A binder for this site on the addiction module toxin RelE, from a Planctomycetota bacterium, faces mixed chemistry. Helices and strands present greasy leucines and isoleucines alongside charged side chains. Covering the greasy groups releases water favorably, but covering a charge is costly unless a polar partner replaces that water.

Target sequence: MRFIEAAPFSRKRPSLMTDDELQALLRHLAEHPQSGDAIPGTGGFRKIRWANSQRKKGKRSGSRTIYLFVSLVDTIHLLTIYDHEDKDDLTSAEKRELATIAKDLKALAKQKGKTP

The starting binder is an antibody Fv: VH: EVKLEESGGGLVQPGGSMKLSCVASRFAFSYALINWVRQSPEKGLEWVAQIYAKLFSRATHYAESVKGRFTISRDDSKSSVYLQMNNLRAEDTGIYYCTGEDFENWGQGTLVTVSA VL: DIVMTQAAPSVPVTPGESVSISCRSSKSLLYGGTYTFLYWFLQRPGQSPQLLIYRASNRASGVPDRFSGSGSGTAFTLRISRVEAEDVGVYYCMQDSVDVLTFGAGTKLELK

Folding the sequences together gives this model.
Amino acid sequence: MRFIEAAPFSRKRPSLMTDDELQALLRHLAEHPQSGDAIPGTGGFRKIRWANSQRKKGKRSGSRTIYLFVSLVDTIHLLTIYDHEDKDDLTSAEKRELATIAKDLKALAKQKGKTP
Amino acid sequence: EVKLEESGGGLVQPGGSMKLSCVASRFAFSYALINWVRQSPEKGLEWVAQIYAKLFSRATHYAESVKGRFTISRDDSKSSVYLQMNNLRAEDTGIYYCTGEDFENWGQGTLVTVSA
Amino acid sequence: DIVMTQAAPSVPVTPGESVSISCRSSKSLLYGGTYTFLYWFLQRPGQSPQLLIYRASNRASGVPDRFSGSGSGTAFTLRISRVEAEDVGVYYCMQDSVDVLTFGAGTKLELK
Repeated sequence: MRFIEAAPFSRKRPSLMTDDELQALLRHLAEHPQSGDAIPGTGGFRKIRWANSQRKKGKRSGSRTIYLFVSLVDTIHLLTIYDHEDKDDLTSAEKRELATIAKDLKALAKQKGKTP
Repeated sequence: EVKLEESGGGLVQPGGSMKLSCVASRFAFSYALINWVRQSPEKGLEWVAQIYAKLFSRATHYAESVKGRFTISRDDSKSSVYLQMNNLRAEDTGIYYCTGEDFENWGQGTLVTVSA
Repeated sequence: DIVMTQAAPSVPVTPGESVSISCRSSKSLLYGGTYTFLYWFLQRPGQSPQLLIYRASNRASGVPDRFSGSGSGTAFTLRISRVEAEDVGVYYCMQDSVDVLTFGAGTKLELK
């Protein structure tokens, strides 16, 4: 299983989870790539809740990771991460844009699958 | 293999304007963050601007030296990023590169010369 | 903005020897307790920049293992063991403090 971090994930992740929590998430997704909740209308993006020990507020909070598993190339794209308290559910416009991204990533995977 | 190609450079008078283009191919452009970086003999490499994907509202950030004079934009239907440069100064002279969020792929650069 | 300082503008080296290139930041580059968004680049004459090291110590794809990065906080080092003729060029450090990026002034590596 290959993991690819988009810049929004890489830049935000350290403020929301430790390296140990990230490694635990990656191990979980390597074994259960479809365990996140499917996001309807996005062409296969999923949302998974994970630990958020980096928040300094006294109120319990969890992070949300938006990711895509592309089975053809055994790859998970970690697109973005956010604190549940900082963002509401995805809008219809955001879901349509995720569908565009999913199409592009799947098309790229098919191109690699044709190269000897 | 990712391909980035810059164009639009040339000779311009101080106070003039110029628009650079960067065209991407074999690239998941719809979620990509793109940077402009310039090189001059005096300052070496200098980051100029970046633009996020549409999903992130095409958010933009600029080096302080160009803020208010330069505008980065993108046209996702053409897999292209642009740099509109206004009120050009001699210190803006250099080779302008576009590069992705991981800095692994660079174009060949386009030369901008600002000279009286 | 974070100022990146490469104190040596040039470093002469004999082929086959090792060299270290230093970079300092005006503020700590630790983000979220563990990430250090520090990069090293090589620009050979007439070529586009080439990424060597990302996140202080990780080699980019295709970069030989004679290149290594180290350091944390405000002090960083690029080490090149067994320098070869193809290593000639200008080496830059760069930081990314979340949407504001700054480069050092560069260190030119020259063969004696």

Binder residues are marked VH or VL, and numbering is sequential along each chain. Nothing here is measured: structures and outcomes alike come from computational prediction. Each trial makes a pair of swaps in the best design so far, called the reference, and is compared with it.

Q: Can I order VH R26L with VL T34I without worrying about losing binding?

A: No, predicted binding drops sharply, so the reference stays. VL Thr34 touches and hydrogen-bonds to target Asp19, while VH Arg26 only grazes target Leu108 and Gln111. Isoleucine has no hydroxyl to offer the aspartate, which may explain the loss. The variant cannot be placed reliably on the target, so its new contacts are unknown.

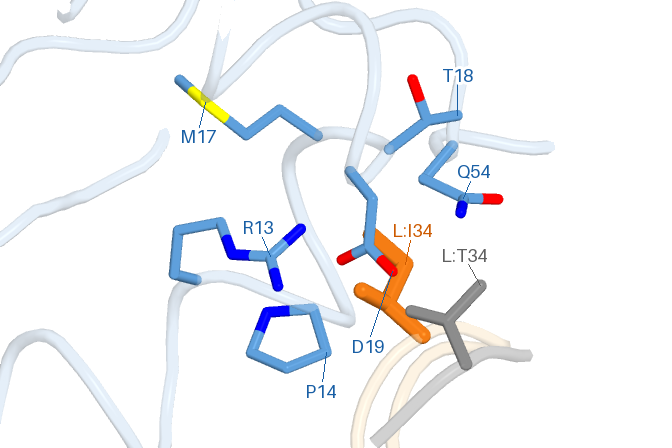
VL T34I is overlaid on the reference pose near target Arg13, Pro14 and Asp19, with the old side chain gray, the new one orange and target residues blue. Here and below, any dashes link polar atoms that lie close in one sampled model; only those that persist from model to model count as bonds in the text.

Q: What do VH S30L and VH K54V do to affinity?

A: They lower predicted affinity greatly and are dropped. VH Ser30 rests against target Ile101 and hydrogen-bonds to target Asp104, while VH Lys54 forms a salt bridge with target Glu97. No dependable pose emerges, but these nonpolar replacements would probably leave both acids without their partners.

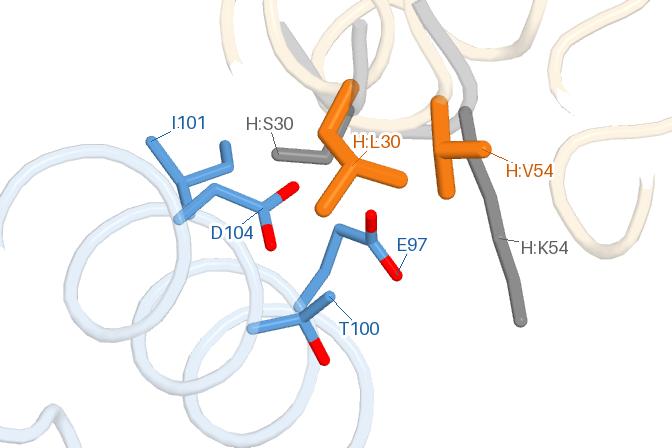
VH S30L and K54V are overlaid on the reference pose beside target Glu97, Ile101 and Asp104.

Q: What is your verdict on VH Y31L with VH E101K: a help, a hindrance, or neither?

A: A major hindrance to predicted binding, so neither is kept. VH Tyr31 covers a hydrophobic patch of target Ala6, Leu79, Ile101 and Leu105, and VH Glu101 hydrogen-bonds to the backbone of target Ala7. The new contacts are uncertain, though leucine may cover the patch poorly, and lysine cannot accept a hydrogen bond as glutamate does.

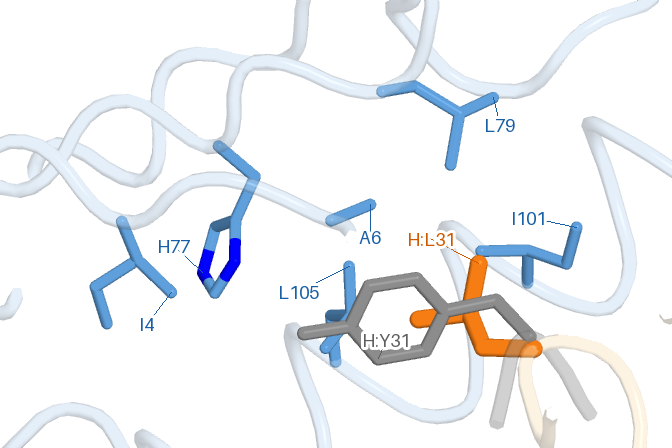
VH Y31L is shown among target Ala6, Leu79, Ile101 and Leu105.

Q: Which binds more tightly, the reference or the variant with VH A28V and VH L55A?

A: The reference, by a wide predicted margin. VH Leu55 nestles among target Leu79, Glu94, Glu97, Leu98 and Ile101, whereas VH Ala28 merely brushes target Leu105. Shortening the leucine plausibly leaves a hollow, although there is no trustworthy pose to confirm it.

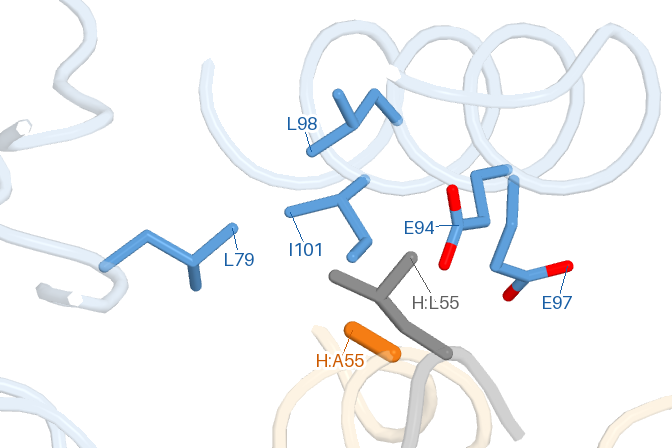
VH L55A is overlaid on the reference pose amid target Leu79, Leu98 and Ile101.

Q: Is VH Y31P with VL Y31E likely to strengthen binding?

A: No, it is predicted to weaken binding severely, and the reference stands. VH Tyr31 lies on the hydrophobic patch, while VL Tyr31 touches target Pro14 and hydrogen-bonds to the backbone of target Arg11. The variant's placement is unresolved. Proline offers less surface and may bend the VH loop, but its effect cannot be separated from the glutamate's.

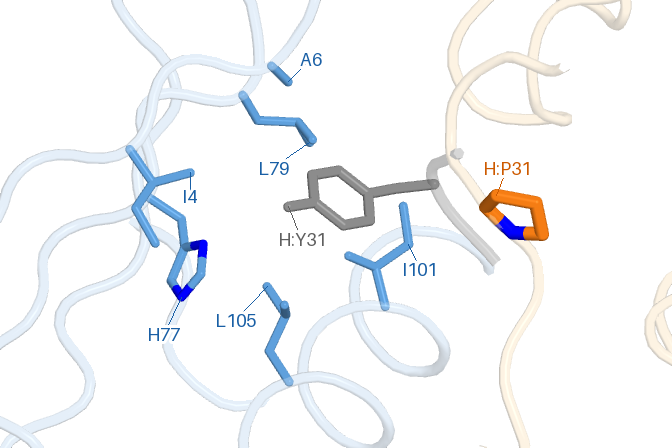
VH Y31P is overlaid on the reference pose near target Ala6, Leu79 and Leu105.

Q: How would you evaluate the effect of VH Y31M with VH Y52K on affinity?

A: Computed affinity decreases steeply, and the pair is discarded. Besides the ring on the patch, it removes VH Tyr52, which leans on target Pro8 and hydrogen-bonds to target Arg11. New contacts cannot be assigned, but lysine could repel that arginine, and flexible methionine may be a poor substitute for a flat ring.

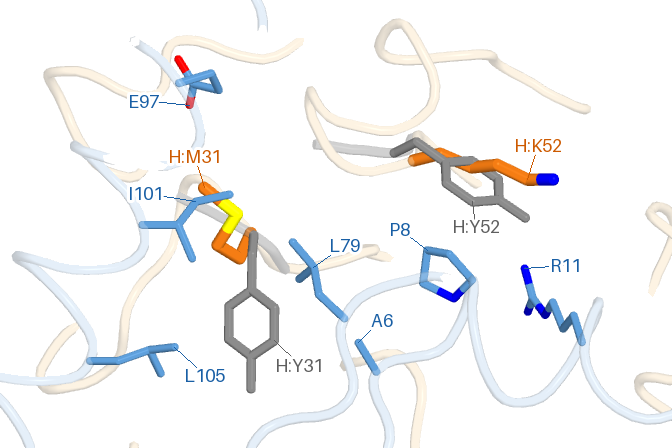
VH Y31M and Y52K are overlaid on the reference pose with target Pro8, Arg11, Leu79 and Ile101.

Q: Can I order VH Q50Y with VL D96G and expect to keep binding?

A: No, predicted binding drops, though less drastically than in the preceding trials, and the reference stays. Target Arg11 has a hydrogen bond with VH Gln50 and a salt bridge with VL Asp96. Glycine removes the countercharge and tyrosine may crowd the arginine, though the variant has no reliable pose to show this.

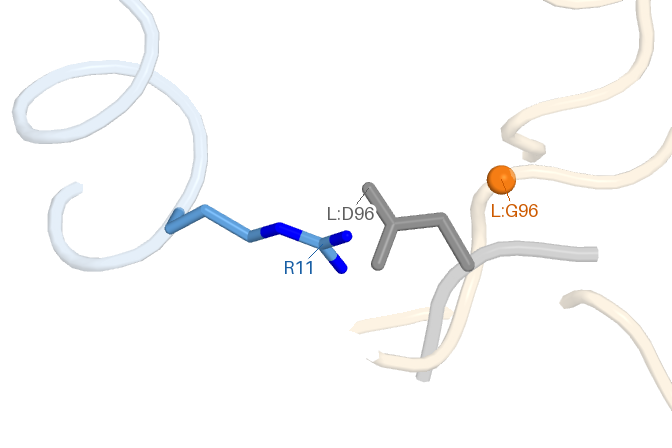
VL D96G is shown beside target Arg11.

Q: Can you tell me what VH Y31F with VH E101M does to affinity?

A: It lowers modelled affinity greatly and is set aside, its pose uncertain. Phenylalanine keeps the ring that covers the patch and loses only the hydroxyl, while methionine gives up the carboxylate that bonds to the backbone of target Ala7. Either loss could matter; keeping the ring is evidently not enough in this pair.

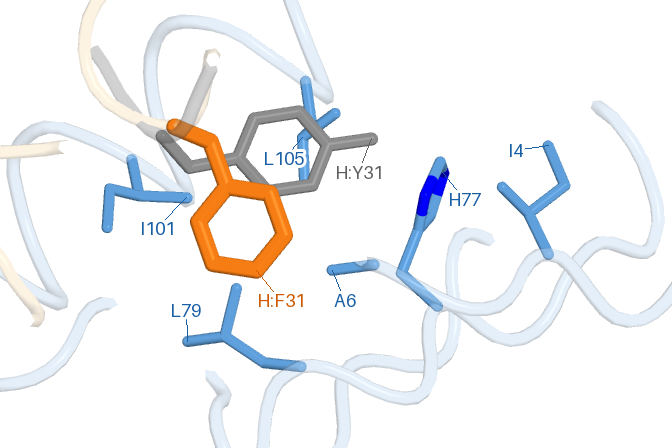
VH Y31F is overlaid on the reference pose near target Ala6, His77 and Leu79.

Q: Are VL G32R and VL Y35L together a help, a hindrance, or neither?

A: A large hindrance in the prediction, so neither carries forward. VL Tyr35 lies against target Arg13 and Pro14, and VL Gly32 skims target Pro14 and Gln54. The new arrangement is unknown. Leucine may lose the ring's broad contact, while arginine restricts a flexible backbone position and adds positive charge near a basic stretch of the target.

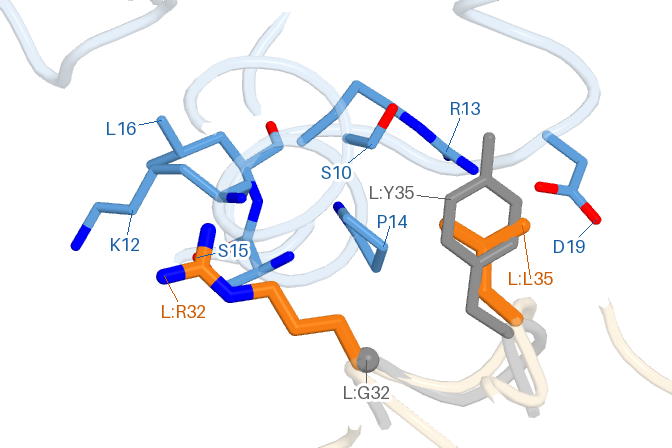
VL G32R and Y35L are overlaid on the reference pose by target Lys12, Arg13 and Pro14.

Q: Compare VH Y31I plus VL F37W with the reference: which binds more tightly?

A: The reference is predicted to, by far. Branched isoleucine may fit the hydrophobic patch less well than VH Tyr31, and tryptophan may be too bulky where VL Phe37 meets target Ser10. With no credible pose for the variant, both explanations remain open.

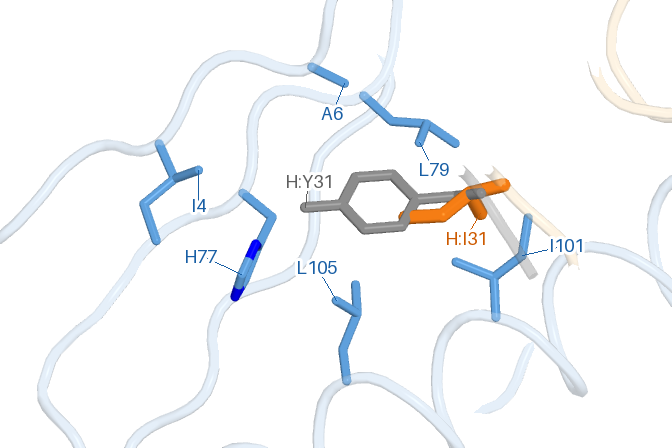
VH Y31I is shown with target Ala6, Leu79, Ile101 and Leu105.

Q: Is VH K54R with VL F37Y likely to strengthen binding?

A: No, binding is expected to weaken greatly, and the reference holds. Arginine could in principle preserve the salt bridge from VH Lys54 to target Glu97, and tyrosine keeps the ring that meets target Ser10. The old contacts do not explain so large a loss, and the new ones cannot be determined.

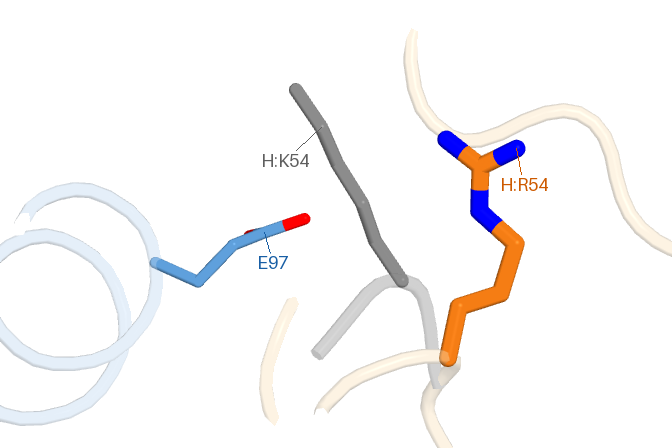
VH K54R is shown next to target Glu97.

Q: What effect do VL Y31Q and VL G33K have on affinity?

A: Predicted affinity increases, and this variant becomes the reference. VL Tyr31 touches target Pro14 and bonds to the backbone of target Arg11, yet its replacement, VL Gln31, makes no lasting target contact. Neither does VL position 33, as glycine or as lysine. The contacts do not explain the gain, but the tyrosine appears dispensable in this combination.

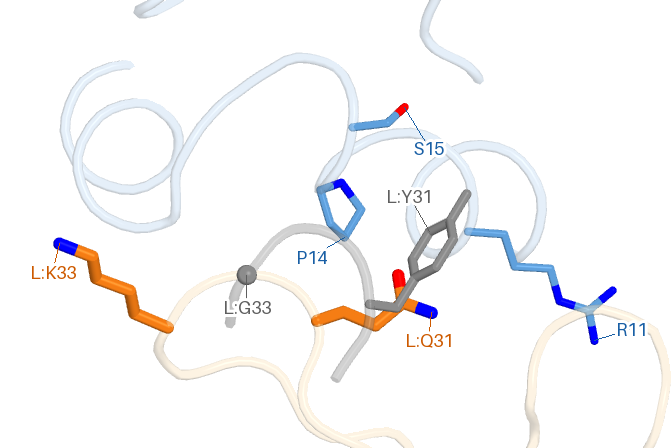
VL Y31Q and G33K are shown near target Arg11, Pro14 and Ser15.

Q: Can I order VH S30N with VL D96E without risking binding?

A: No, predicted binding falls far below that of the new reference, which stays. VH Ser30 bonds to target Asp104 beside target Ile101, where the larger asparagine may not fit. Glutamate keeps the charge that VL Asp96 offers target Arg11, on a longer arm. The pose is unsettled, and this trial alone cannot assign the loss to either swap.

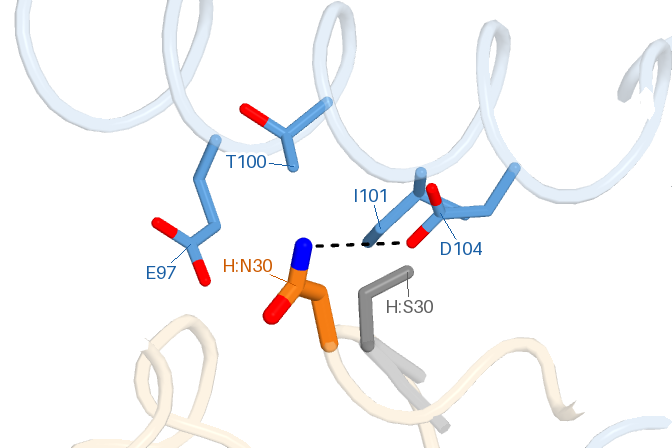
VH S30N is shown beside target Ile101 and Asp104.

Q: What do VH A32L and VL D99G do to affinity?

A: They lower computed affinity sharply and are not kept. VH Ala32 has no persistent target contact, while VL Asp99 forms a salt bridge with target Arg11. Leucine might crowd the VH loop, and glycine removes a charge and might loosen the VL loop, but no firm pose distinguishes these ideas.

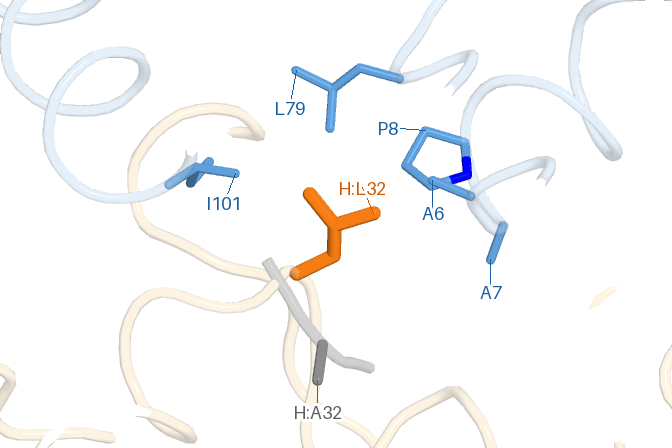
VH A32L is shown near target Ala6, Ala7 and Pro8.

Q: Could you give me your verdict on VH S57K with VL D96E: a help, a hindrance, or neither?

A: A help to predicted binding, and both swaps join the reference. VH position 57 makes no stable target contact before or after. VL Glu96 keeps the salt bridge to target Arg11 and now also lies against that residue, plausibly thanks to its extra methylene. Elsewhere, VL Arg55 gains a hydrogen bond to target Ser10 and the backbone of VL Val98 gains one to target Arg11, while VL Asp99 loses its salt bridge.

Neither swap is tested alone, so the credit belongs to the pair. Because VL D96E fares so differently beside VH S30N, the asparagine is the likelier cause of that earlier loss.

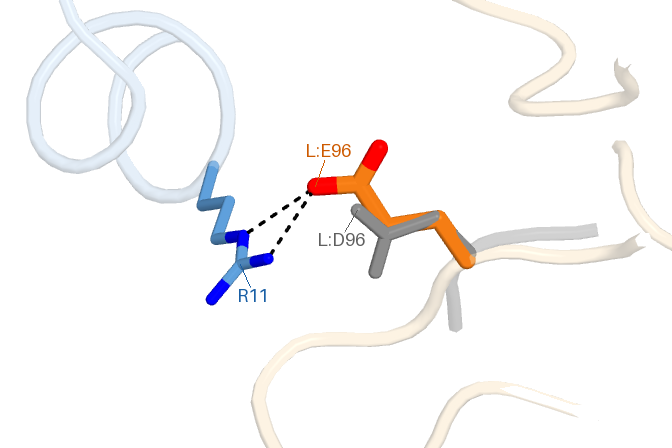
VL D96E is shown beside target Arg11.

The best design overall carries VH S57K with VL Y31Q, G33K and D96E. It is predicted to bind far better than the start, through a confidently modelled interface.

Final sequence: VH: EVKLEESGGGLVQPGGSMKLSCVASRFAFSYALINWVRQSPEKGLEWVAQIYAKLFKRATHYAESVKGRFTISRDDSKSSVYLQMNNLRAEDTGIYYCTGEDFENWGQGTLVTVSA VL: DIVMTQAAPSVPVTPGESVSISCRSSKSLLQGKTYTFLYWFLQRPGQSPQLLIYRASNRASGVPDRFSGSGSGTAFTLRISRVEAEDVGVYYCMQESVDVLTFGAGTKLELK

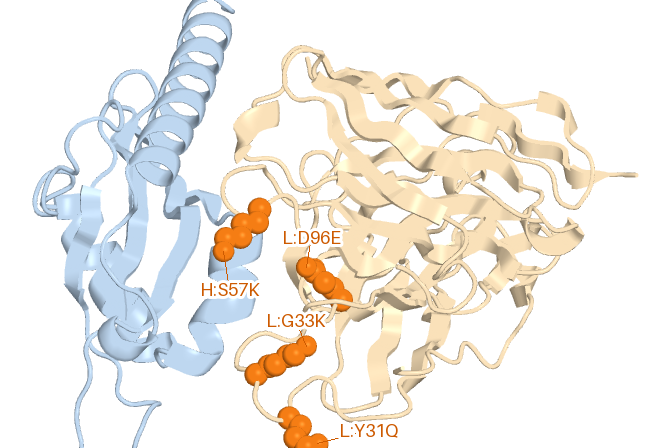
The whole final complex is shown with the target pale blue, the binder pale orange and the side chains that differ from the start as orange spheres.

The predictions favor a hydrophobic center with polar partners around it. VH Tyr31 and Leu55 supply bulk over target Leu79 and Ile101, and the rings of VH Tyr52 and Phe56 meet target Pro8. At the rim, small VH Ser30 bonds to target Asp104, positive VH Lys54 pairs with target Glu97, and VH Glu101 accepts a hydrogen bond from the backbone of target Ala7.

Target Arg11 is best served in these models by an acid at VL position 96, supported by hydrogen bonds with VH Gln50, VH Tyr52 and the VL Val98 backbone. In the final model, VL Tyr35 and Arg55 engage target Glu5, VL Phe37 and Arg55 meet target Ser10, and VL Thr34 touches target Asp19 without its original hydrogen bond.

The predictions disfavor pairs of swaps that replace VH Tyr31, shrink VH Leu55, make the polar rim greasy or enlarge VL Phe37, and even conservative pairs can cost heavily. They leave room for polar or charged side chains at VL positions 31 and 33 and VH position 57. Since every swap is tested with a partner, each preference for a single position remains an inference.